The starting design was a 121-residue nanobody modelled against cytochrome c6 from Cladophora glomerata. All structures and outcomes described here were predicted computationally, and none was measured in the laboratory.

Target sequence: VDAELLADGKKVFAGNCAACHLGGNNSVLADKTLKKDAIEKYLEGGLTLEAIKYQVNNGKGAMPAWADRLDEDDIEAVSNYVYDQAVNSKW

Starting nanobody sequence: EVQLVESGGGLVQPGGSLTLSCAASGFIFGILITAWYRQAPGKKRELVAGITRDGKTIYADSVKGRFTISRDNAKNSVYLQMNSLRAEDTAVYYCAALKYNESLGRGRFYWGQGTLVTVSS

Co-folded model of the target and the binder:
Amino acid sequence: VDAELLADGKKVFAGNCAACHLGGNNSVLADKTLKKDAIEKYLEGGLTLEAIKYQVNNGKGAMPAWADRLDEDDIEAVSNYVYDQAVNSKW
Amino acid sequence: EVQLVESGGGLVQPGGSLTLSCAASGFIFGILITAWYRQAPGKKRELVAGITRDGKTIYADSVKGRFTISRDNAKNSVYLQMNSLRAEDTAVYYCAALKYNESLGRGRFYWGQGTLVTVSS
């Protein structure tokens, strides 16, 4: 994974996602974190880049849809960041 | 809809203090988190602090120990107390709220228009 893409994703995360997901947590639904085990358990499609991108684009429950607020490159970047952080247990 | 209006920005000296306010109006039932973000010139927006419906607080590392977020439910307002201000805190500060809309079955973010904070000698 391109380090520049991950750096861009981190910035998108800090500017958009962090109110709810700082540190890979979930301020709204405490159990539904962005950590590896929680994503495998709760995310439709499991821990895959495609599933993360789908949920970022479309939202679910309290999580808003981001397709109309972030451009395609930003969604790609933040989804890769979340994937990398989760799969490598960096949070 | 929810309207968010920020106030309290201004010019302040390094080491000084300033209190920002975010007043929420409209259909405000269902707000789950209110947060402050900031955007410095030439930089991307970043989280500063947040407060959840149940009162838990969240802070970016860059402001921990200097900024305090609080809420007054009677006034439907959230406050950001900024102490020990530094030049790098200069930014437009935006209030944002995540509201759950039951008829849509989705959260939605609402943003204020921002209030400018300038920290300069």

Residues are numbered sequentially along each chain, not by an antibody scheme. The nanobody's framework residues Tyr37, Arg45 and Leu47 lay along the target's helical stretch from Ala14 to Ala19, hydrogen-bonding mainly to its backbone. Ile33 of CDR1 rested against target Ala19, Cys20 and Val28, and Ile58 of CDR2 against target Leu22. CDR3 engaged the target's Asn58–Ala62 segment through Tyr100, Arg106 and Gly107, while its Phe109 covered target Pro64 and Trp66.

## Trial 1

Together, Ile33Leu, Arg53Ser and Phe109Trp reduced predicted binding, so the starting design remained the parent. Leu33 kept target Ala19 but lost Cys20 and Val28. Trp109 lay against target Pro64 and Arg69, giving up the Trp66 contact and a backbone hydrogen bond to Arg69. Position 53 made no lasting contact in either form. Binder Tyr37 also lost its bonds to the target backbone, suggesting that the framework sat less well on the helix.

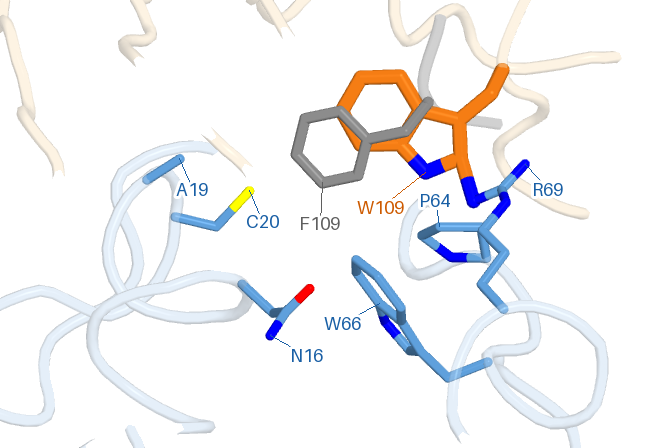
Phe109Trp, with the old side chain in gray, the new one in orange and target residues, including Pro64, Trp66 and Arg69, in blue. Dashes in these pictures mark polar contacts in a single prediction; the text follows the consensus of the predictions, so the two can differ.

## Trial 2

Gly105His, in CDR3, left predicted binding essentially unchanged and was not kept. Both residues only grazed target Gly61, so the added ring apparently found no partner.

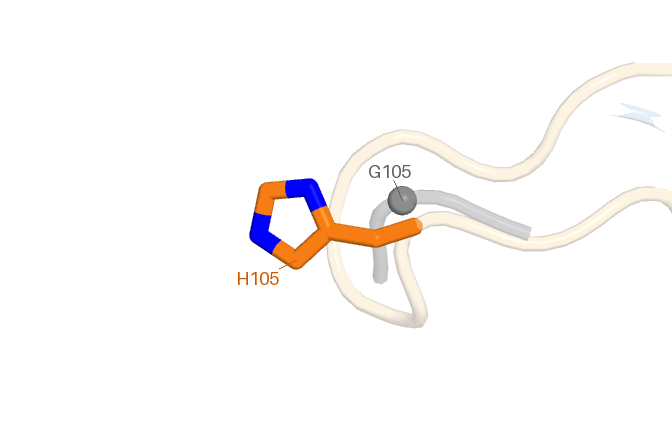
Gly105His, with no target residue near enough to be drawn.

## Trial 3

The combination of Ile58Phe, Tyr100Trp and Phe109Leu was disfavored by the calculation and discarded. Phe58 reached target Ala19 as well as Leu22, and Trp100 still covered target Gly61 and Ala62. However, the smaller Leu109 lost target Pro64, and binder Gly107 lost its backbone bond to target Ala62. A looser CDR3 fit may have outweighed the extra packing.

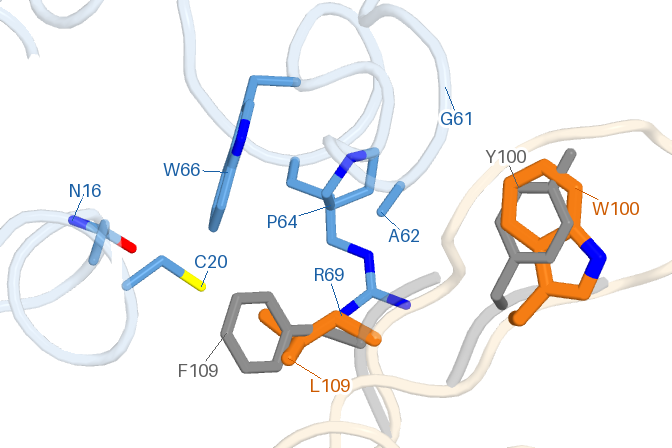
Phe109Leu and Tyr100Trp, with target residues including Gly61, Ala62, Pro64 and Trp66.

## Trial 4

Ile33Leu, Arg108Glu and Phe109Trp were jointly predicted to impair binding, and the parent was retained. Leu33 and Trp109 behaved as in trial 1, while Glu108 in CDR3 merely brushed target Pro64. Binder Tyr37 again lost contacts with the helix, and binder Arg45 came close to the similarly charged target Arg69. Either change could have contributed.

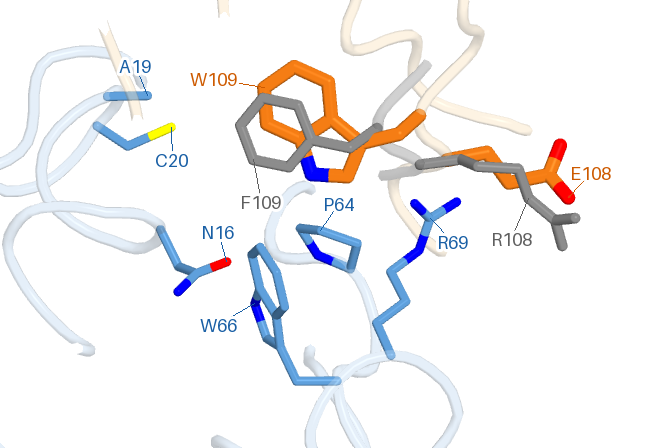
Phe109Trp and Arg108Glu, with target residues including Pro64, Trp66 and Arg69.

## Trial 5

Predicted binding was reduced by Tyr100Thr, which was dropped. The tyrosine had lain over target Gly61 and Ala62, whereas threonine made no persistent contact. Such small target residues leave the backbone exposed, a surface that a broad ring probably covered better than a short, branched side chain could.

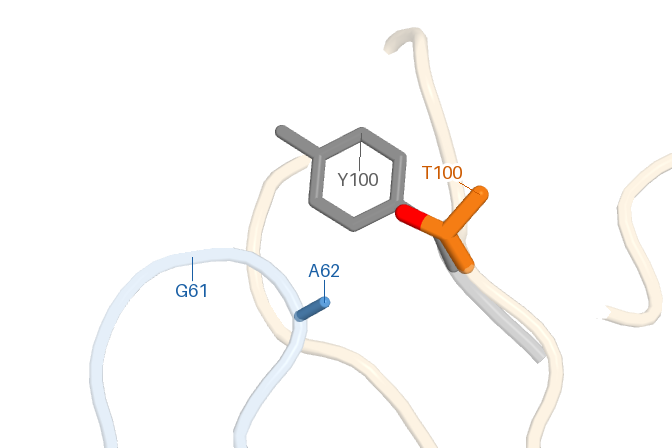
Tyr100Thr, with target Gly61 and Ala62.

## Trial 6

The calculation disfavored Arg106Asp, and the parent stood. Arginine had hydrogen-bonded to the backbone of target Asn58 and Gly59 and lain along Gly59 and Lys60. Aspartate made only a glancing contact with target Gly61, and the neighboring binder Gly107 lost its bond to target Ala62. Aspartate is short and cannot donate side-chain hydrogen bonds to backbone carbonyls, which likely explains the result.

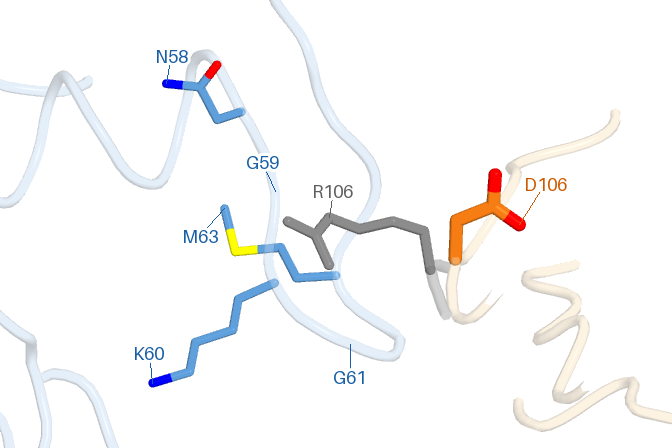
Arg106Asp, with target Asn58, Gly59, Lys60, Gly61 and Met63.

## Trial 7

With Ile58Leu, Arg108Asp and Phe109Trp, predicted binding was about unchanged, and the edits were not adopted. Asp108 formed a salt bridge with target Arg69, Leu58 loosened from target Leu22, and Trp109 settled against target Ala19 and Trp66. Binder Tyr37 lost hydrogen bonding to the helix, as in both earlier designs with Trp109. The new charge pair may have offset these losses, although its effect was not isolated.

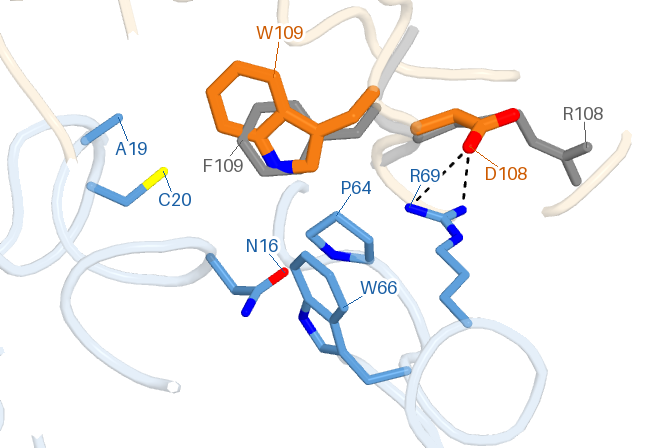
Phe109Trp and Arg108Asp, with target residues including Ala19, Trp66 and Arg69.

## Trial 8

Tyr100Asn, Arg106Gln and Phe109Met together reduced predicted binding and were set aside. Asn100 scarcely reached target Ala62, Gln106 kept only the bond to the backbone of target Asn58, and Met109 held target Trp66 but not Pro64. Each edit thinned the CDR3 interface, so no single one could be held responsible.

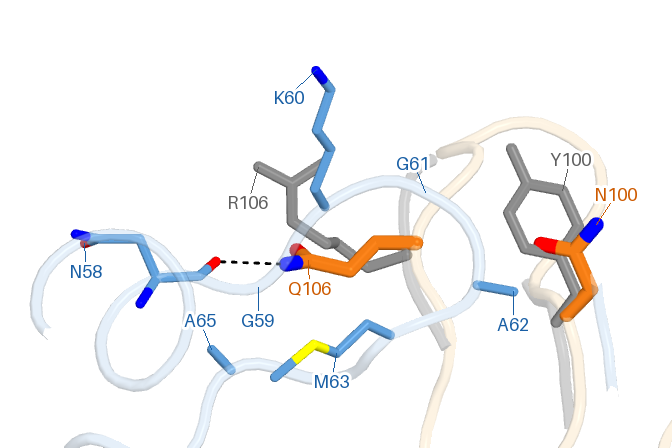
Arg106Gln and Tyr100Asn, with target residues including Asn58, Gly59, Gly61 and Ala62.

## Trial 9

Ile58Gln slightly improved predicted binding and gave the new parent. Glutamine preserved the packing against target Leu22, while its amide added a hydrogen bond to target Ser27. Binder Phe109 lost its packing against target Pro64 and Trp66, and binder Ile33 lost target Ala19, which may have limited the gain.

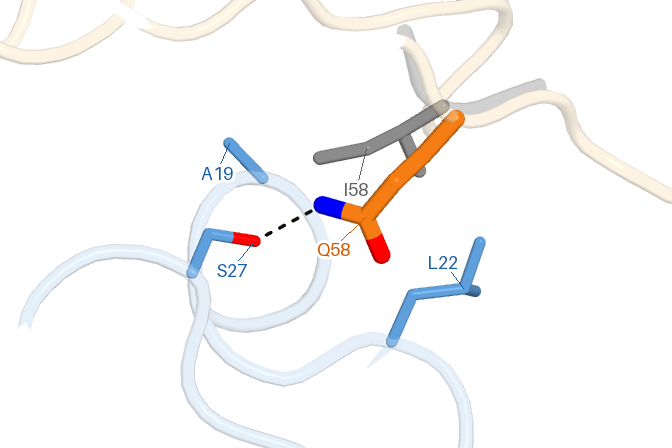
Ile58Gln, with target Ala19, Leu22 and Ser27.

## Trial 10

Gly105Pro was favored by the calculation and carried forward. Like glycine, proline only skimmed target Gly61, so its own contacts did not explain the result. Relative to the parent, binder Arg106 gained a bond to the backbone of target Gly59, binder Phe109 met target Ala19, and binder Arg108 no longer sat close to the positive target Arg69. Proline restricts the backbone and may have held CDR3 in a more suitable shape.

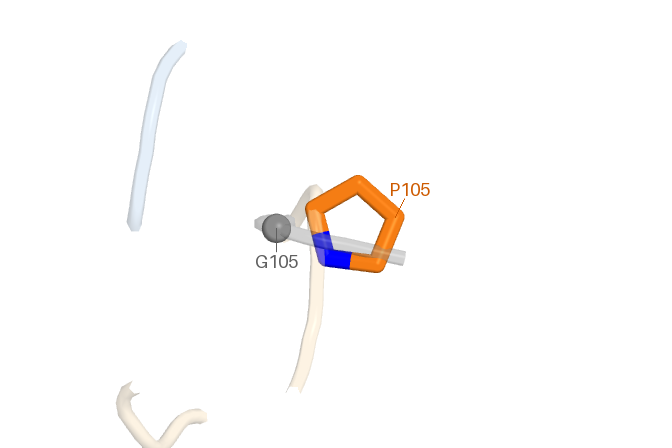
Gly105Pro, with no target residue within drawing distance.

## Trial 11

Ile33Leu, Asn101Glu and Arg108Glu were together predicted to improve binding, and all three entered the parent. Leu33 packed against target Ala19 and Cys20, where the parent's isoleucine had met Cys20, Ser27 and Val28. Position 101 in CDR3 had no stable contact before or after, and Glu108 lightly touched target Pro64 and Arg69. A more negative CDR3 may have suited the surroundings of Arg69, but no edit was tested alone. Ile33Leu and Arg108Glu had also appeared in the disfavored trial 4, there with Trp109 and on a different parent.

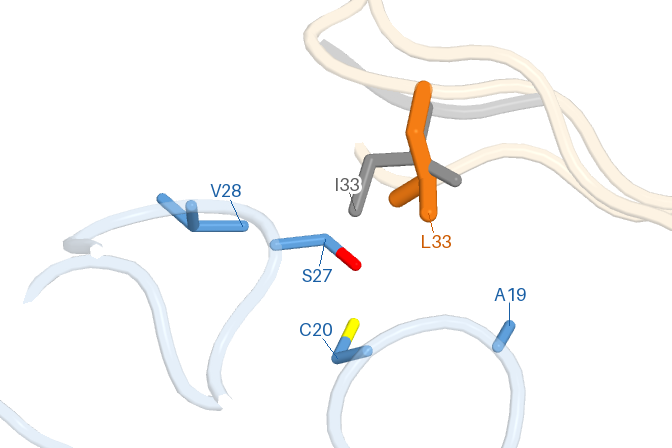
Ile33Leu, with target Ala19, Cys20, Ser27 and Val28.

## Trial 12

Pro105Gln reduced predicted binding, so proline stayed. The marginal contact with target Gly61 persisted, but binder Arg106 lost its bond to target Gly59, and binder Arg45 lost packing and a backbone-to-backbone bond with target Gly15. New contacts elsewhere, including a salt bridge from binder Lys44 to target Asp74, evidently did not compensate. This again suggested that position 105 acted through loop shape.

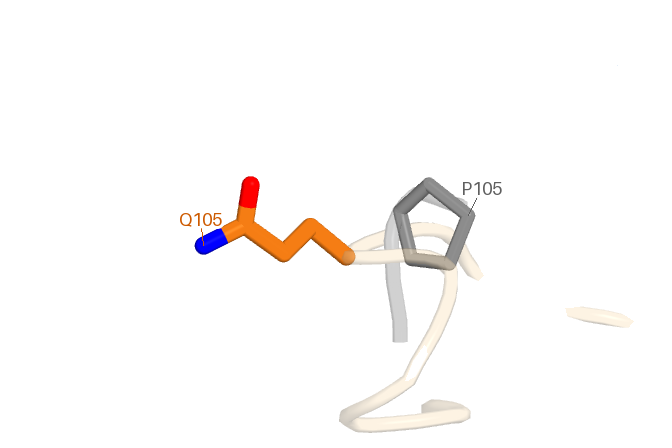
Pro105Gln, with no target residue close enough to appear.

## Trial 13

The reversion Gln58Ile was slightly disfavored by the calculation and was not kept. Isoleucine still lay against target Leu22 but could not hydrogen-bond to Ser27, and binder Leu33 lost target Cys20. Mirroring trial 9, this supported a modest contribution from the glutamine amide.

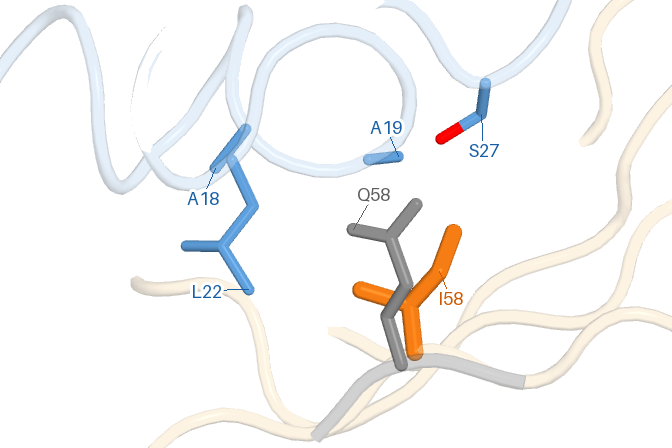
Gln58Ile, with target Ala18, Ala19, Leu22 and Ser27.

## Trial 14

Gly107Trp greatly reduced predicted binding and was rejected. Glycine had made a backbone-to-backbone hydrogen bond with target Gly61. Tryptophan instead pressed against target Ala62, and binder Tyr100 lost its contacts with both residues. The bulky ring probably prevented the two backbones from approaching closely, a cost that a new salt bridge from binder Glu108 to target Arg69 did not repay.

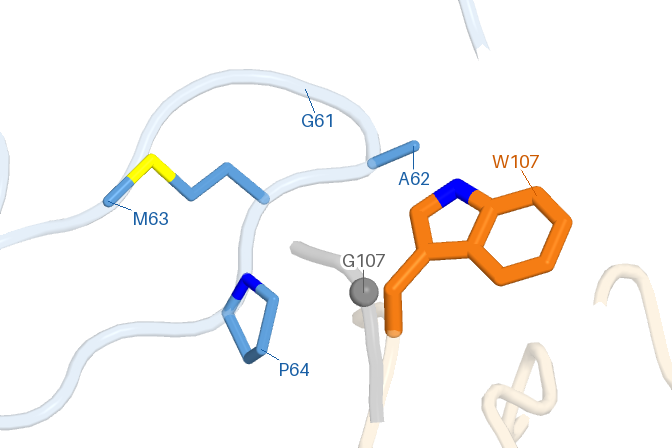
Gly107Trp, with target Gly61, Ala62, Met63 and Pro64.

## Resulting design and target preferences

The best design came from trial 11 and carried Ile33Leu, Ile58Gln, Asn101Glu, Gly105Pro and Arg108Glu. Its predicted binding was greatly improved over the start, and its interface was modelled with confidence.

Final sequence: EVQLVESGGGLVQPGGSLTLSCAASGFIFGILLTAWYRQAPGKKRELVAGITRDGKTQYADSVKGRFTISRDNAKNSVYLQMNSLRAEDTAVYYCAALKYEESLPRGEFYWGQGTLVTVSS

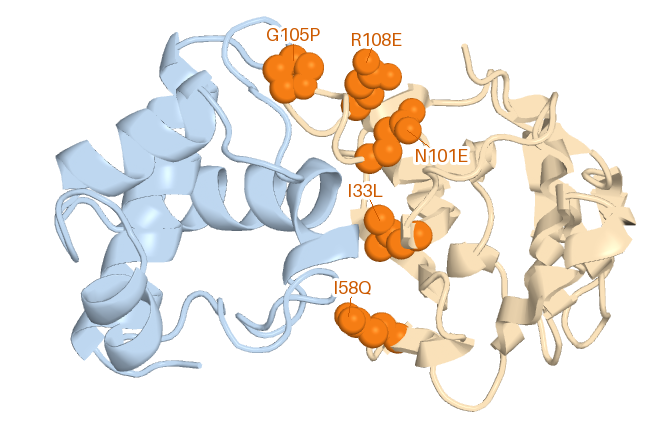
The whole final complex, with the target in pale blue, the binder in pale orange and side chains that differ from the start as orange spheres.

The predictions favored a binder that fitted closely against exposed target backbone in two places. At the Ala14–Ala19 helix, binder Tyr37, Arg45 and Leu47 supplied hydrogen bonds and packing, although these positions were never edited. At the Asn58–Ala62 segment, the calculation preferred an aromatic ring at binder position 100, the long hydrogen-bond donor arginine at 106 and glycine at 107, supported by proline at 105. Glutamine at binder position 58 gave a small predicted advantage, apparently by engaging both target Leu22 and Ser27. Phenylalanine remained at 109 against target Trp66, while Leu33, Glu101 and Glu108 were favored only as a group.

The predictions argued most strongly against bulk at binder position 107, and also against short side chains at 100 or 106 and replacing Pro105. Tryptophan at 109 warranted caution: although never tried alone, it always coincided with lost hydrogen bonding between binder Tyr37 and the target helix.